How can a binder grip a protein surface where arginines, acidic side chains and aromatic rings lie side by side? Burying a charge costs it the company of water, so the binder must supply polar partners while also fitting the nonpolar surfaces between them. That is the problem at this largely helical site on a thioredoxin-like fold domain-containing protein from Acidobacteriota.

The target: MAVSVIEILGSGCPHCYETFRVVRHVVDEAKLACRLDKVESLERMADLGVVSTPAIAFDGKVVFSGRIPKSEEVRRLLGLV

The starting binder, a nanobody: QVQLVESGGGLVQAGGSLRLSCAASRSIFGAFILGWYRQAPGKQRELVADISTDGRPFYADSVKGRFTIARDNAKNTAYLQMNSLKPEDTAVYYCNAFDLDDPDNELWGQGTQVTVSS

Modelled complex:
């Protein structure tokens, strides 16, 4: 099942920006037809159970958190490798 | 060691245009995403635009429709065409080269001042 929406969750910190940049370019490189959102809403983070940022959610499920991912980790999470 | 050198900045009236260039001292083609960032006094550095290794651009909302980024890998050069400039675009503009698969291998230029008078 392909991911429809990717959310990068965090309060606008440098690590959150870097995470967004890495994920955006992996998605673009693979030409995936998913929406990528940068989310700073505390309400949304609470709804998803985010306890550590930056966090990455696929279709409302957190799949990575707590640090900047490497591009290879993002590719693996997306099933590209 | 690769260095990035910006040029084309300066003083321009609101509504005017500038074209920034960023040249690499040697080849960095193929592996690097090229981009432009800017920093106004007292503010954090922000992305203006970047362009993927295969030429796909991305723009910040504040510049979309006014700025165009391009790359010429044969010349190791990135360009930023800035049209319809506003006083809010006043900042130091930095060229960036980012290696997606080796983020520690990120390069920055020294910056070029862009000043837009009202």
């Amino acid at each position: 099942m392909a991911v429809s929406v990717i959310e990068i969750l965090g309060s606008g910190c440098p690590h959150c920006y870097e995470t967004f940049r890495v994920v955006r370019h992996v998605v673009d490189e693979a030409k995936l037809a998913c929406r990528l959102d940068k989310v700073e809403s505390l309400e949304r983070m609470a709804d998803l159970g985010v306890v550590s940022t930056p966090a990455i959610a696929f279709d409302g499920k957190v799949v990575f958190s707590g640090r900047i991912p490497k591009s290879e980790e993002v590719r693996r999470l997306l099933g590209l490798v | 060691q690769v260095q990035l050198v910006e040029s084309g900045g300066g003083l321009v009236q609101a509504g005017g245009s500038l074209r920034l260039s960023c040249a690499a001292s040697r080849s960095i083609f193929g592996a690097f995403i090229l981009g432009w960032y800017r920093q106004a006094p007292g503010k954090q550095r922000e992305l203006v635009a970047d362009i993927s290794t295969d030429g796909r651009p991305f723009y910040a909302d504040s510049v979309k429709g006014r700025f165009t980024i391009a790359r010429d890998n044969a010349k190791n050069t990135a360009y930023l065409q800035m049209n319809s400039l506003k006083p809010e675009d006043t900042a130091v503009y930095y060229c960036n080269a980012f290696d997606l698969d080796d983020p520690d291998n990120e390069l920055w230029g020294q910056g070029t001042q862009v000043t837009v008078s009202s």

Residues are numbered sequentially along each chain, without an antibody scheme. All structures and effects come from computational prediction, and none has been confirmed by experiment. Changes are always made in the binder, and each design is compared with the current lead, initially the starting nanobody.

## Design 1: I33A/L100P

The binder's Ile33, in CDR1, rests on the target's His25. Leu100, in CDR3, lies against the target's Val22, His25, Val26 and Ser71, and its backbone hydrogen-bonds to Ser71. Does I33A/L100P leave affinity intact?

No, predicted affinity drops sharply, and no reliable binding pose emerges. Both changes remove nonpolar bulk around His25, and proline also constrains the backbone. Either change could be responsible.

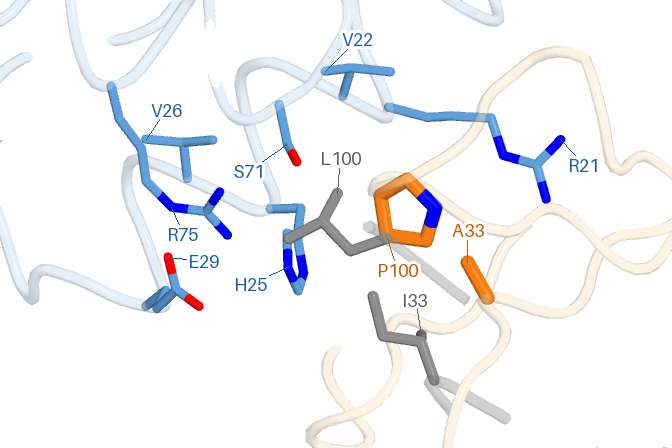
I33A/L100P near the target's Val22, His25 and Ser71, with old side chains gray, new ones orange and target residues blue. Each close-up shows one of several predicted models, with close polar atoms joined by dashes; the discussion ignores those that don't recur across predictions.

## Design 2: D50E/R56G

In CDR2, Asp50 forms a salt bridge with the target's Arg24 and a hydrogen bond with His25. The binder's Arg56 lies against the target's Asp28 and bonds to its backbone, near the like-charged Lys31. What's the verdict on D50E/R56G?

Unfavorable: predicted binding is much weaker, with no dependable pose. Glutamate keeps the charge but may carry it too far, while glycine gives up all side-chain contact.

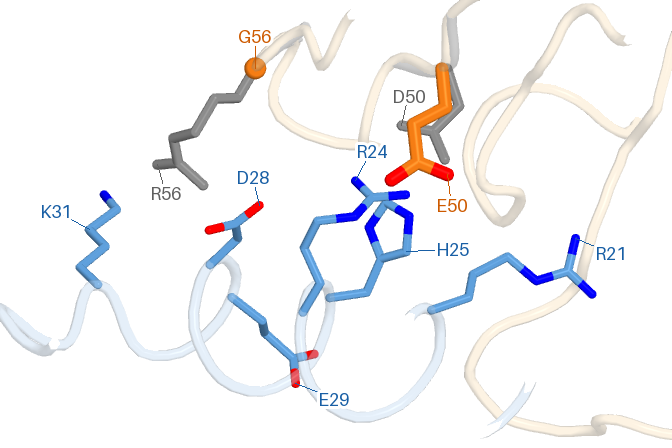
D50E/R56G beside the target's Arg24, His25 and Asp28.

## Design 3: F58I/N96T/F98G

Phe58 in CDR2 covers the target's Arg24. In CDR3, Phe98 covers the target's Arg21, which Asn96 only grazes. Does F58I/N96T/F98G strengthen binding?

No, modelled binding gets far weaker, and the placement becomes uncertain. Aromatic faces pair well with arginine's flat, charged end, so losing both rings is a plausible cause, though the changes cannot be separated.

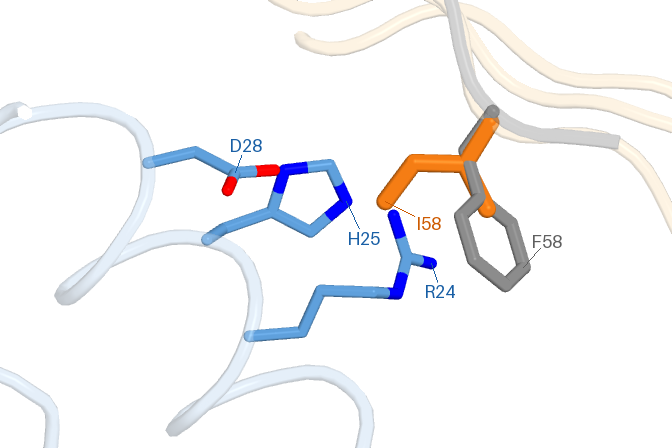
F58I with the target's Arg24, His25 and Asp28.

## Design 4: P57T/L100P/E106Q

Pro57 in CDR2 has no lasting target contact, while Leu100 sits by the target's Val22, His25, Val26 and Ser71. Glu106 in CDR3 forms a salt bridge with the target's Arg21 but lies near the like-charged Glu18. Would you expect P57T/L100P/E106Q to help the binder engage?

Yes, it is predicted to help, and this design becomes the current lead. The pose shifts. Thr57 brushes the target's Arg24, Gln106 settles against Glu18, and Pro100 rests on His25 while its backbone bonds to Ser71, now including that residue's backbone.

Elsewhere, the binder's Ile33 reaches Arg21, its Glu46 meets Tyr17, and its Tyr37 trades a hydrogen bond with Tyr17 for one with Glu18. The binder's Asp50 loses its bond to His25. Relieved repulsion and a stiffer CDR3 may both contribute. Proline is evidently acceptable here, which casts suspicion on I33A in design 1.

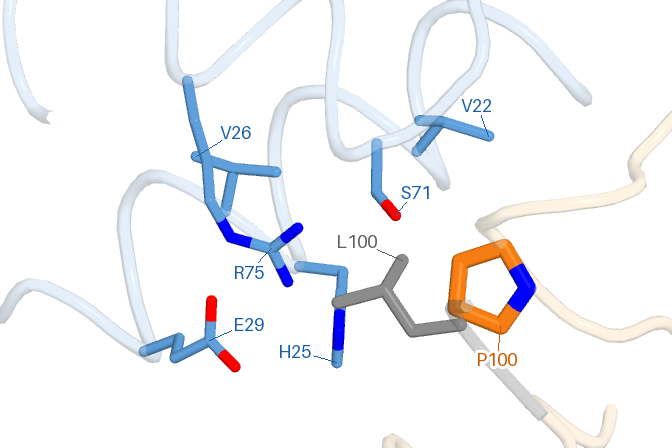
L100P among the target's Val22, His25, Val26 and Ser71.

## Design 5: T57M/P100F/D101L

Thr57 lightly touches the target's Arg24, and Pro100 contacts His25 and Ser71. Next along CDR3, Asp101 hydrogen-bonds to the target's Ser71 and the backbone of Glu72. What's the binding verdict on T57M/P100F/D101L?

Unfavorable: computed binding is far weaker, without a trustworthy pose. Leucine's side chain cannot form hydrogen bonds, and phenylalanine may crowd the backbone pairing at Ser71. Methionine's share is unknown.

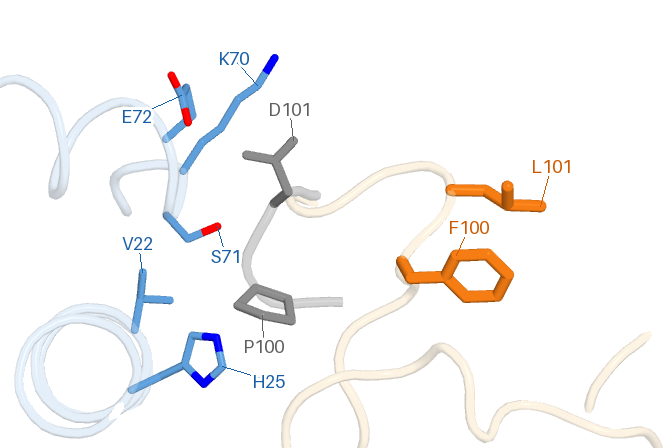
P100F/D101L near the target's His25, Ser71 and Glu72.

## Design 6: G35E/T57R

Gly35 in CDR1 just reaches the target's Arg21, as Thr57 does Arg24. Does G35E/T57R leave affinity intact?

No, expected affinity falls steeply, and no convincing complex forms. Glutamate would complement Arg21 in charge, but there may be no room for it. Arginine at binder position 57 could also repel Arg24.

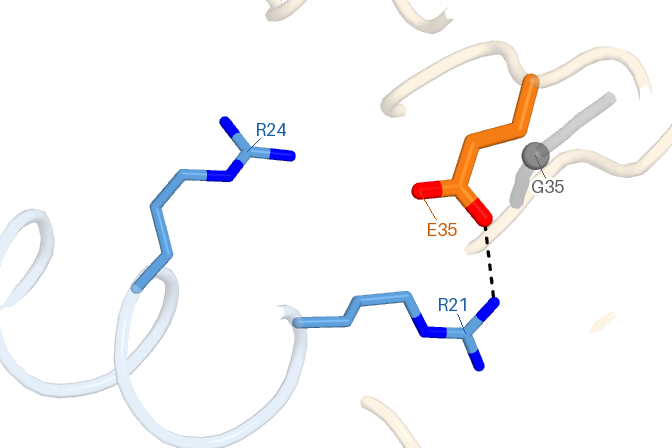
G35E with the target's Arg21 and Arg24.

## Design 7: I33L/F58Y

Ile33 now lies against the target's Arg21 and His25, and Phe58 against the target's Phe20 and Arg24. What's the verdict on I33L/F58Y?

Favorable: predicted binding improves, and both changes pass into the current lead. Leu33 and Tyr58 keep the same partners, so the contacts do not explain the gain. Leucine's different branching may fit better, or tyrosine's more polar ring may suit the arginine.

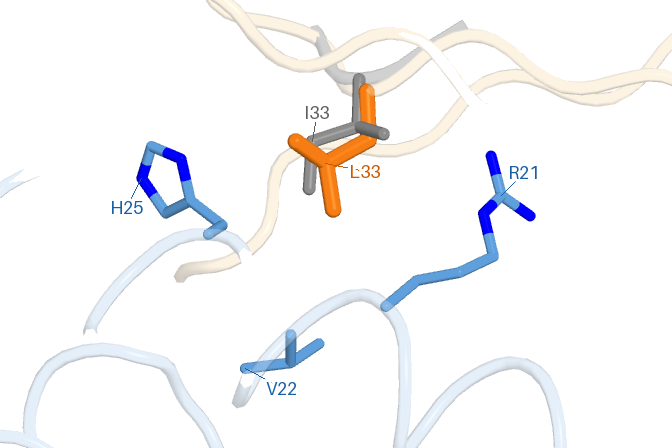
I33L beside the target's Arg21, Val22 and His25.

## Design 8: G35Y/N96Q/P100N

Gly35 skims the target's Arg21, to which the binder's Asn96 now hydrogen-bonds. Pro100 meets the target's His25 and Ser71. Does G35Y/N96Q/P100N strengthen binding?

No, binding is predicted to be far weaker, with no settled pose. As in design 6, a side chain at position 35 may crowd Arg21. Glutamine could also overshoot its partner, and asparagine lacks proline's nonpolar ring.

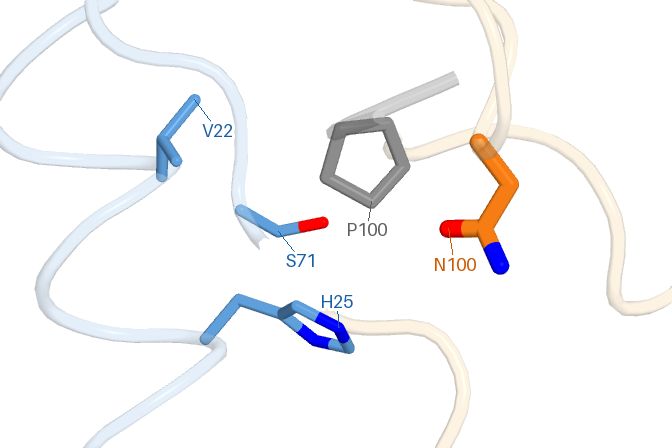
P100N near the target's Val22, His25 and Ser71.

## Design 9: Y58F/Q106S

Tyr58 lies on the target's Phe20 and Arg24, and Gln106 on its Glu18. Would you expect Y58F/Q106S to help engagement?

No, it should hinder it, according to the prediction. Phe58 keeps both partners, but Ser106 scarcely reaches Glu18. The binder's Thr53 also loses contact with His25, and its Asp101 loses the bond to Glu72. The missing tyrosine hydroxyl or the shorter side chain at 106 could account for the decline.

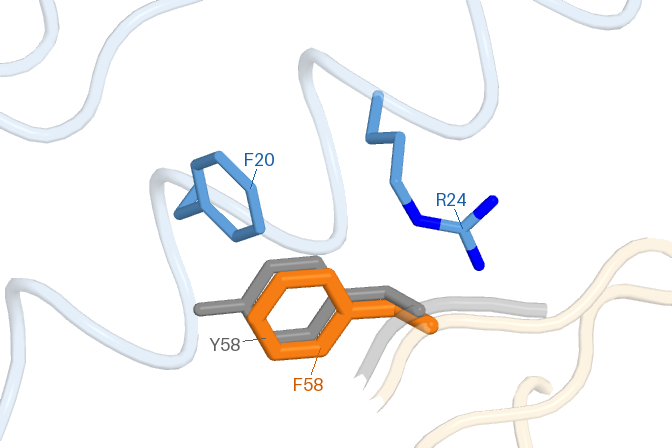
Y58F against the target's Phe20 and Arg24.

## Design 10: P100T/D101T

Pro100 rests on the target's His25 and bonds through its backbone to Ser71, while Asp101 bonds to the target's Ser71 and Glu72. What's the binding verdict on P100T/D101T?

Unfavorable: modelled binding is weaker. Thr100 preserves proline's contacts and adds the target's Val22, but Thr101 merely brushes Lys70 and Ser71. The binder's Leu33 and Thr53 both leave His25. Losing aspartate's hydrogen bonds seems the likelier cause, though the change is not isolated.

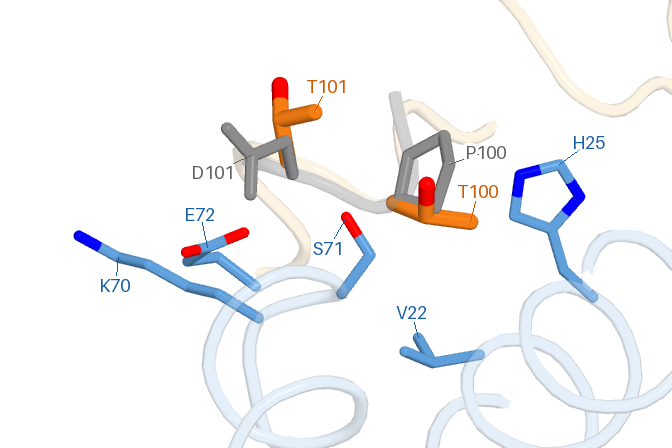
P100T/D101T alongside the target's His25, Lys70, Ser71 and Glu72.

## Design 11: D50I/T53H

In the current lead, Asp50 forms salt bridges with both Arg21 and Arg24 of the target. Thr53, also in CDR2, touches the target's His25. Does D50I/T53H leave affinity intact?

No, computed affinity drops heavily, and the binder finds no reliable position. Isoleucine probably leaves the arginines without their shared counter-charge, and histidine may be too bulky beside His25.

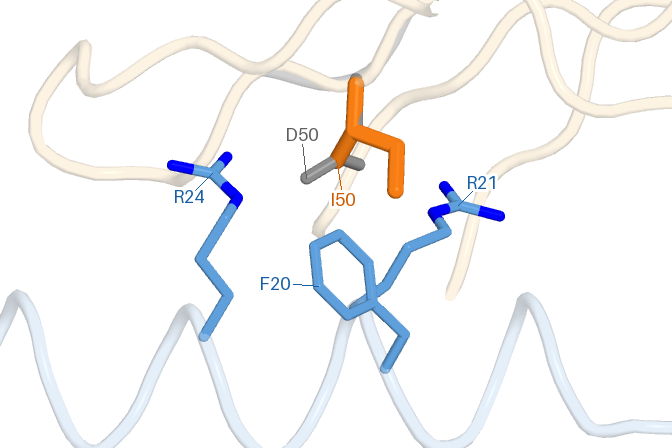
D50I near the target's Phe20, Arg21 and Arg24.

## Design 12: R56K/Q106E

Arg56 lies against the target's Asp28 and bonds through its own backbone to Arg24. Gln106 rests on the target's Glu18. What's the verdict on R56K/Q106E?

Unfavorable, with much weaker predicted binding. Lys56 still touches Asp28 but lacks the bond to Arg24, and Glu106 puts a negative charge against Glu18. The binder's Thr53 loses His25, and its Asp101 loses Glu72. Repulsion at 106 would agree with design 4, although lysine may share the blame.

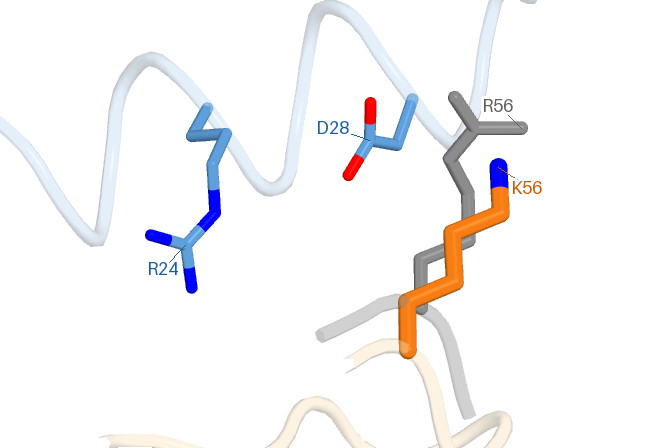
R56K with the target's Arg24 and Asp28.

## Design 13: D50Y/R56D

Asp50 pairs with the target's Arg21 and Arg24, while Arg56 contacts its Arg24 and Asp28. Does D50Y/R56D strengthen binding?

No, expected binding gets far weaker, and the pose is unresolved. Tyrosine cannot replace the salt bridges, and an aspartate at 56 would presumably face the like-charged Asp28.

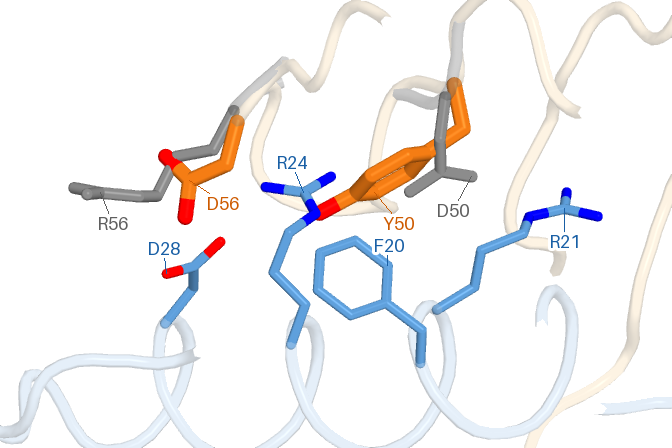
D50Y/R56D near the target's Arg21, Arg24 and Asp28.

## Design 14: D50M/R56Y

The same binder residues are involved: Asp50 at the target's two arginines, and Arg56 at its Arg24 and Asp28. Would you expect D50M/R56Y to help engagement?

No, it is predicted to hinder it severely, again leaving no credible pose. Neutral side chains seem poor substitutes on this charged patch. Since even glutamate at 50 fared badly, length may matter along with charge, but Asp50 has never changed alone.

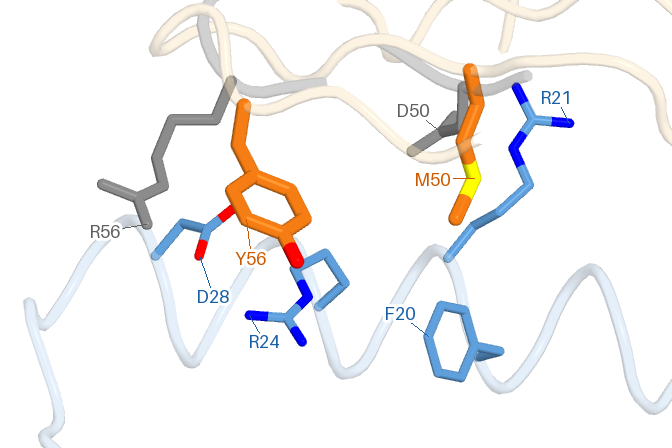
D50M/R56Y beside the target's Phe20, Arg21, Arg24 and Asp28.

## Design 15: L33Y/S52G/T53I

Leu33 contacts the target's Arg21 and His25. In CDR2, Ser52 grazes the target's Arg24 and His25, and Thr53 touches His25. What's the binding verdict on L33Y/S52G/T53I?

Unfavorable: predicted binding weakens. Tyr33 hydrogen-bonds to His25 but leaves Arg21, and neither Gly52 nor Ile53 keeps a lasting contact. CDR3 gains contacts with the target's Val22 and Glu18, while losing others with Lys70, Ser71 and Glu72. The new bonds apparently cannot repay this rearrangement.

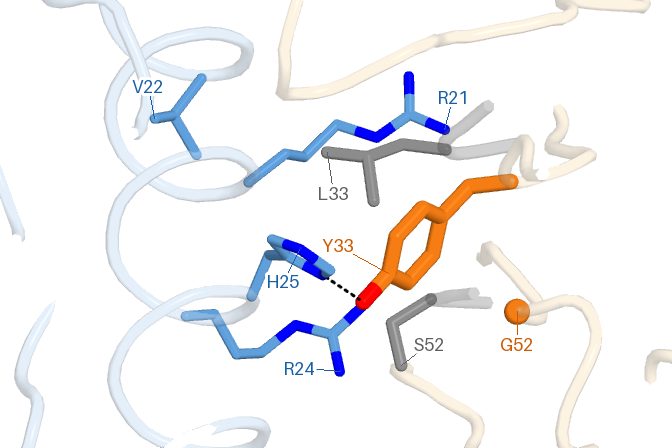
L33Y/S52G near the target's Arg21, Arg24 and His25.

## Design 16: F98L/Q106S

Phe98 spans the target's Glu18, Arg21 and Val22, and Gln106 touches Glu18. Does F98L/Q106S leave affinity intact?

Yes, predicted affinity is about the same, so the current lead stays. Leu98 keeps Glu18 and Arg21 but misses Val22, and Ser106 makes no steady contact. The binder's Leu33 and Tyr37 gain contacts with Arg21, perhaps offsetting those that Thr53 and Asp101 lose with His25 and Glu72.

Position 98 therefore need not be aromatic. Serine's acceptability here also points toward Y58F as the cost in design 9, unless Leu98 is compensating.

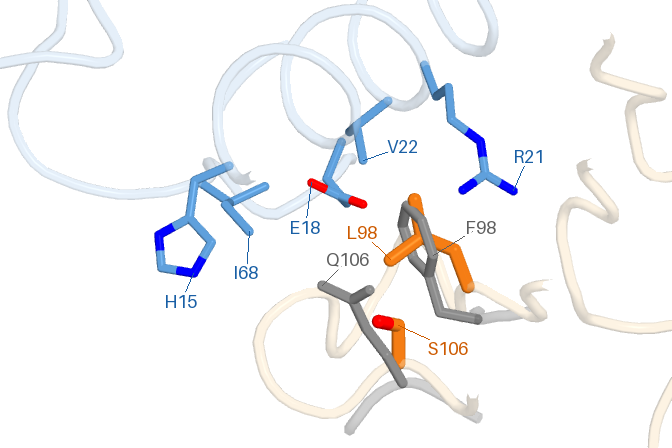
F98L/Q106S with the target's Glu18, Arg21 and Val22.

## What the target wants

The best overall is design 7, which carries I33L/P57T/F58Y/L100P/E106Q. It has a confidently modelled interface and is predicted to bind far better than the start.

Its sequence: QVQLVESGGGLVQAGGSLRLSCAASRSIFGAFLLGWYRQAPGKQRELVADISTDGRTYYADSVKGRFTIARDNAKNTAYLQMNSLKPEDTAVYYCNAFDPDDPDNQLWGQGTQVTVSS

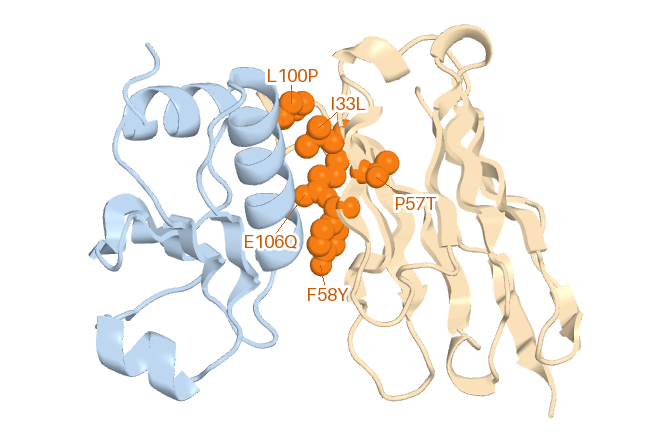
The final complex, with the target pale blue, the binder pale orange and side chains that differ from the start as orange spheres.

Every design combines changes, so preferences at single positions remain inferences. Around the target's Arg21 and Arg24, the predictions favor a short acidic side chain at binder position 50, flanked by Tyr58, nonpolar bulk at 98, and hydrogen bonds from Tyr37 and Asn96. The framework's Tyr37, Glu46 and Leu47, never varied, cover the target's Tyr17.

They also favor Leu33, Thr53 and Pro100 around the target's His25, Arg56 against its Asp28, and a neutral residue at 106 near its Glu18. In CDR3, Pro100 and Asp101 supply the hydrogen bonds to the target's Ser71 and Glu72.

The predictions argue against replacing the binder's Asp50 or Arg56, putting a large side chain at 35, shrinking 33 to alanine, giving up Asp101's hydrogen bonds, or placing an acid against the target's Glu18.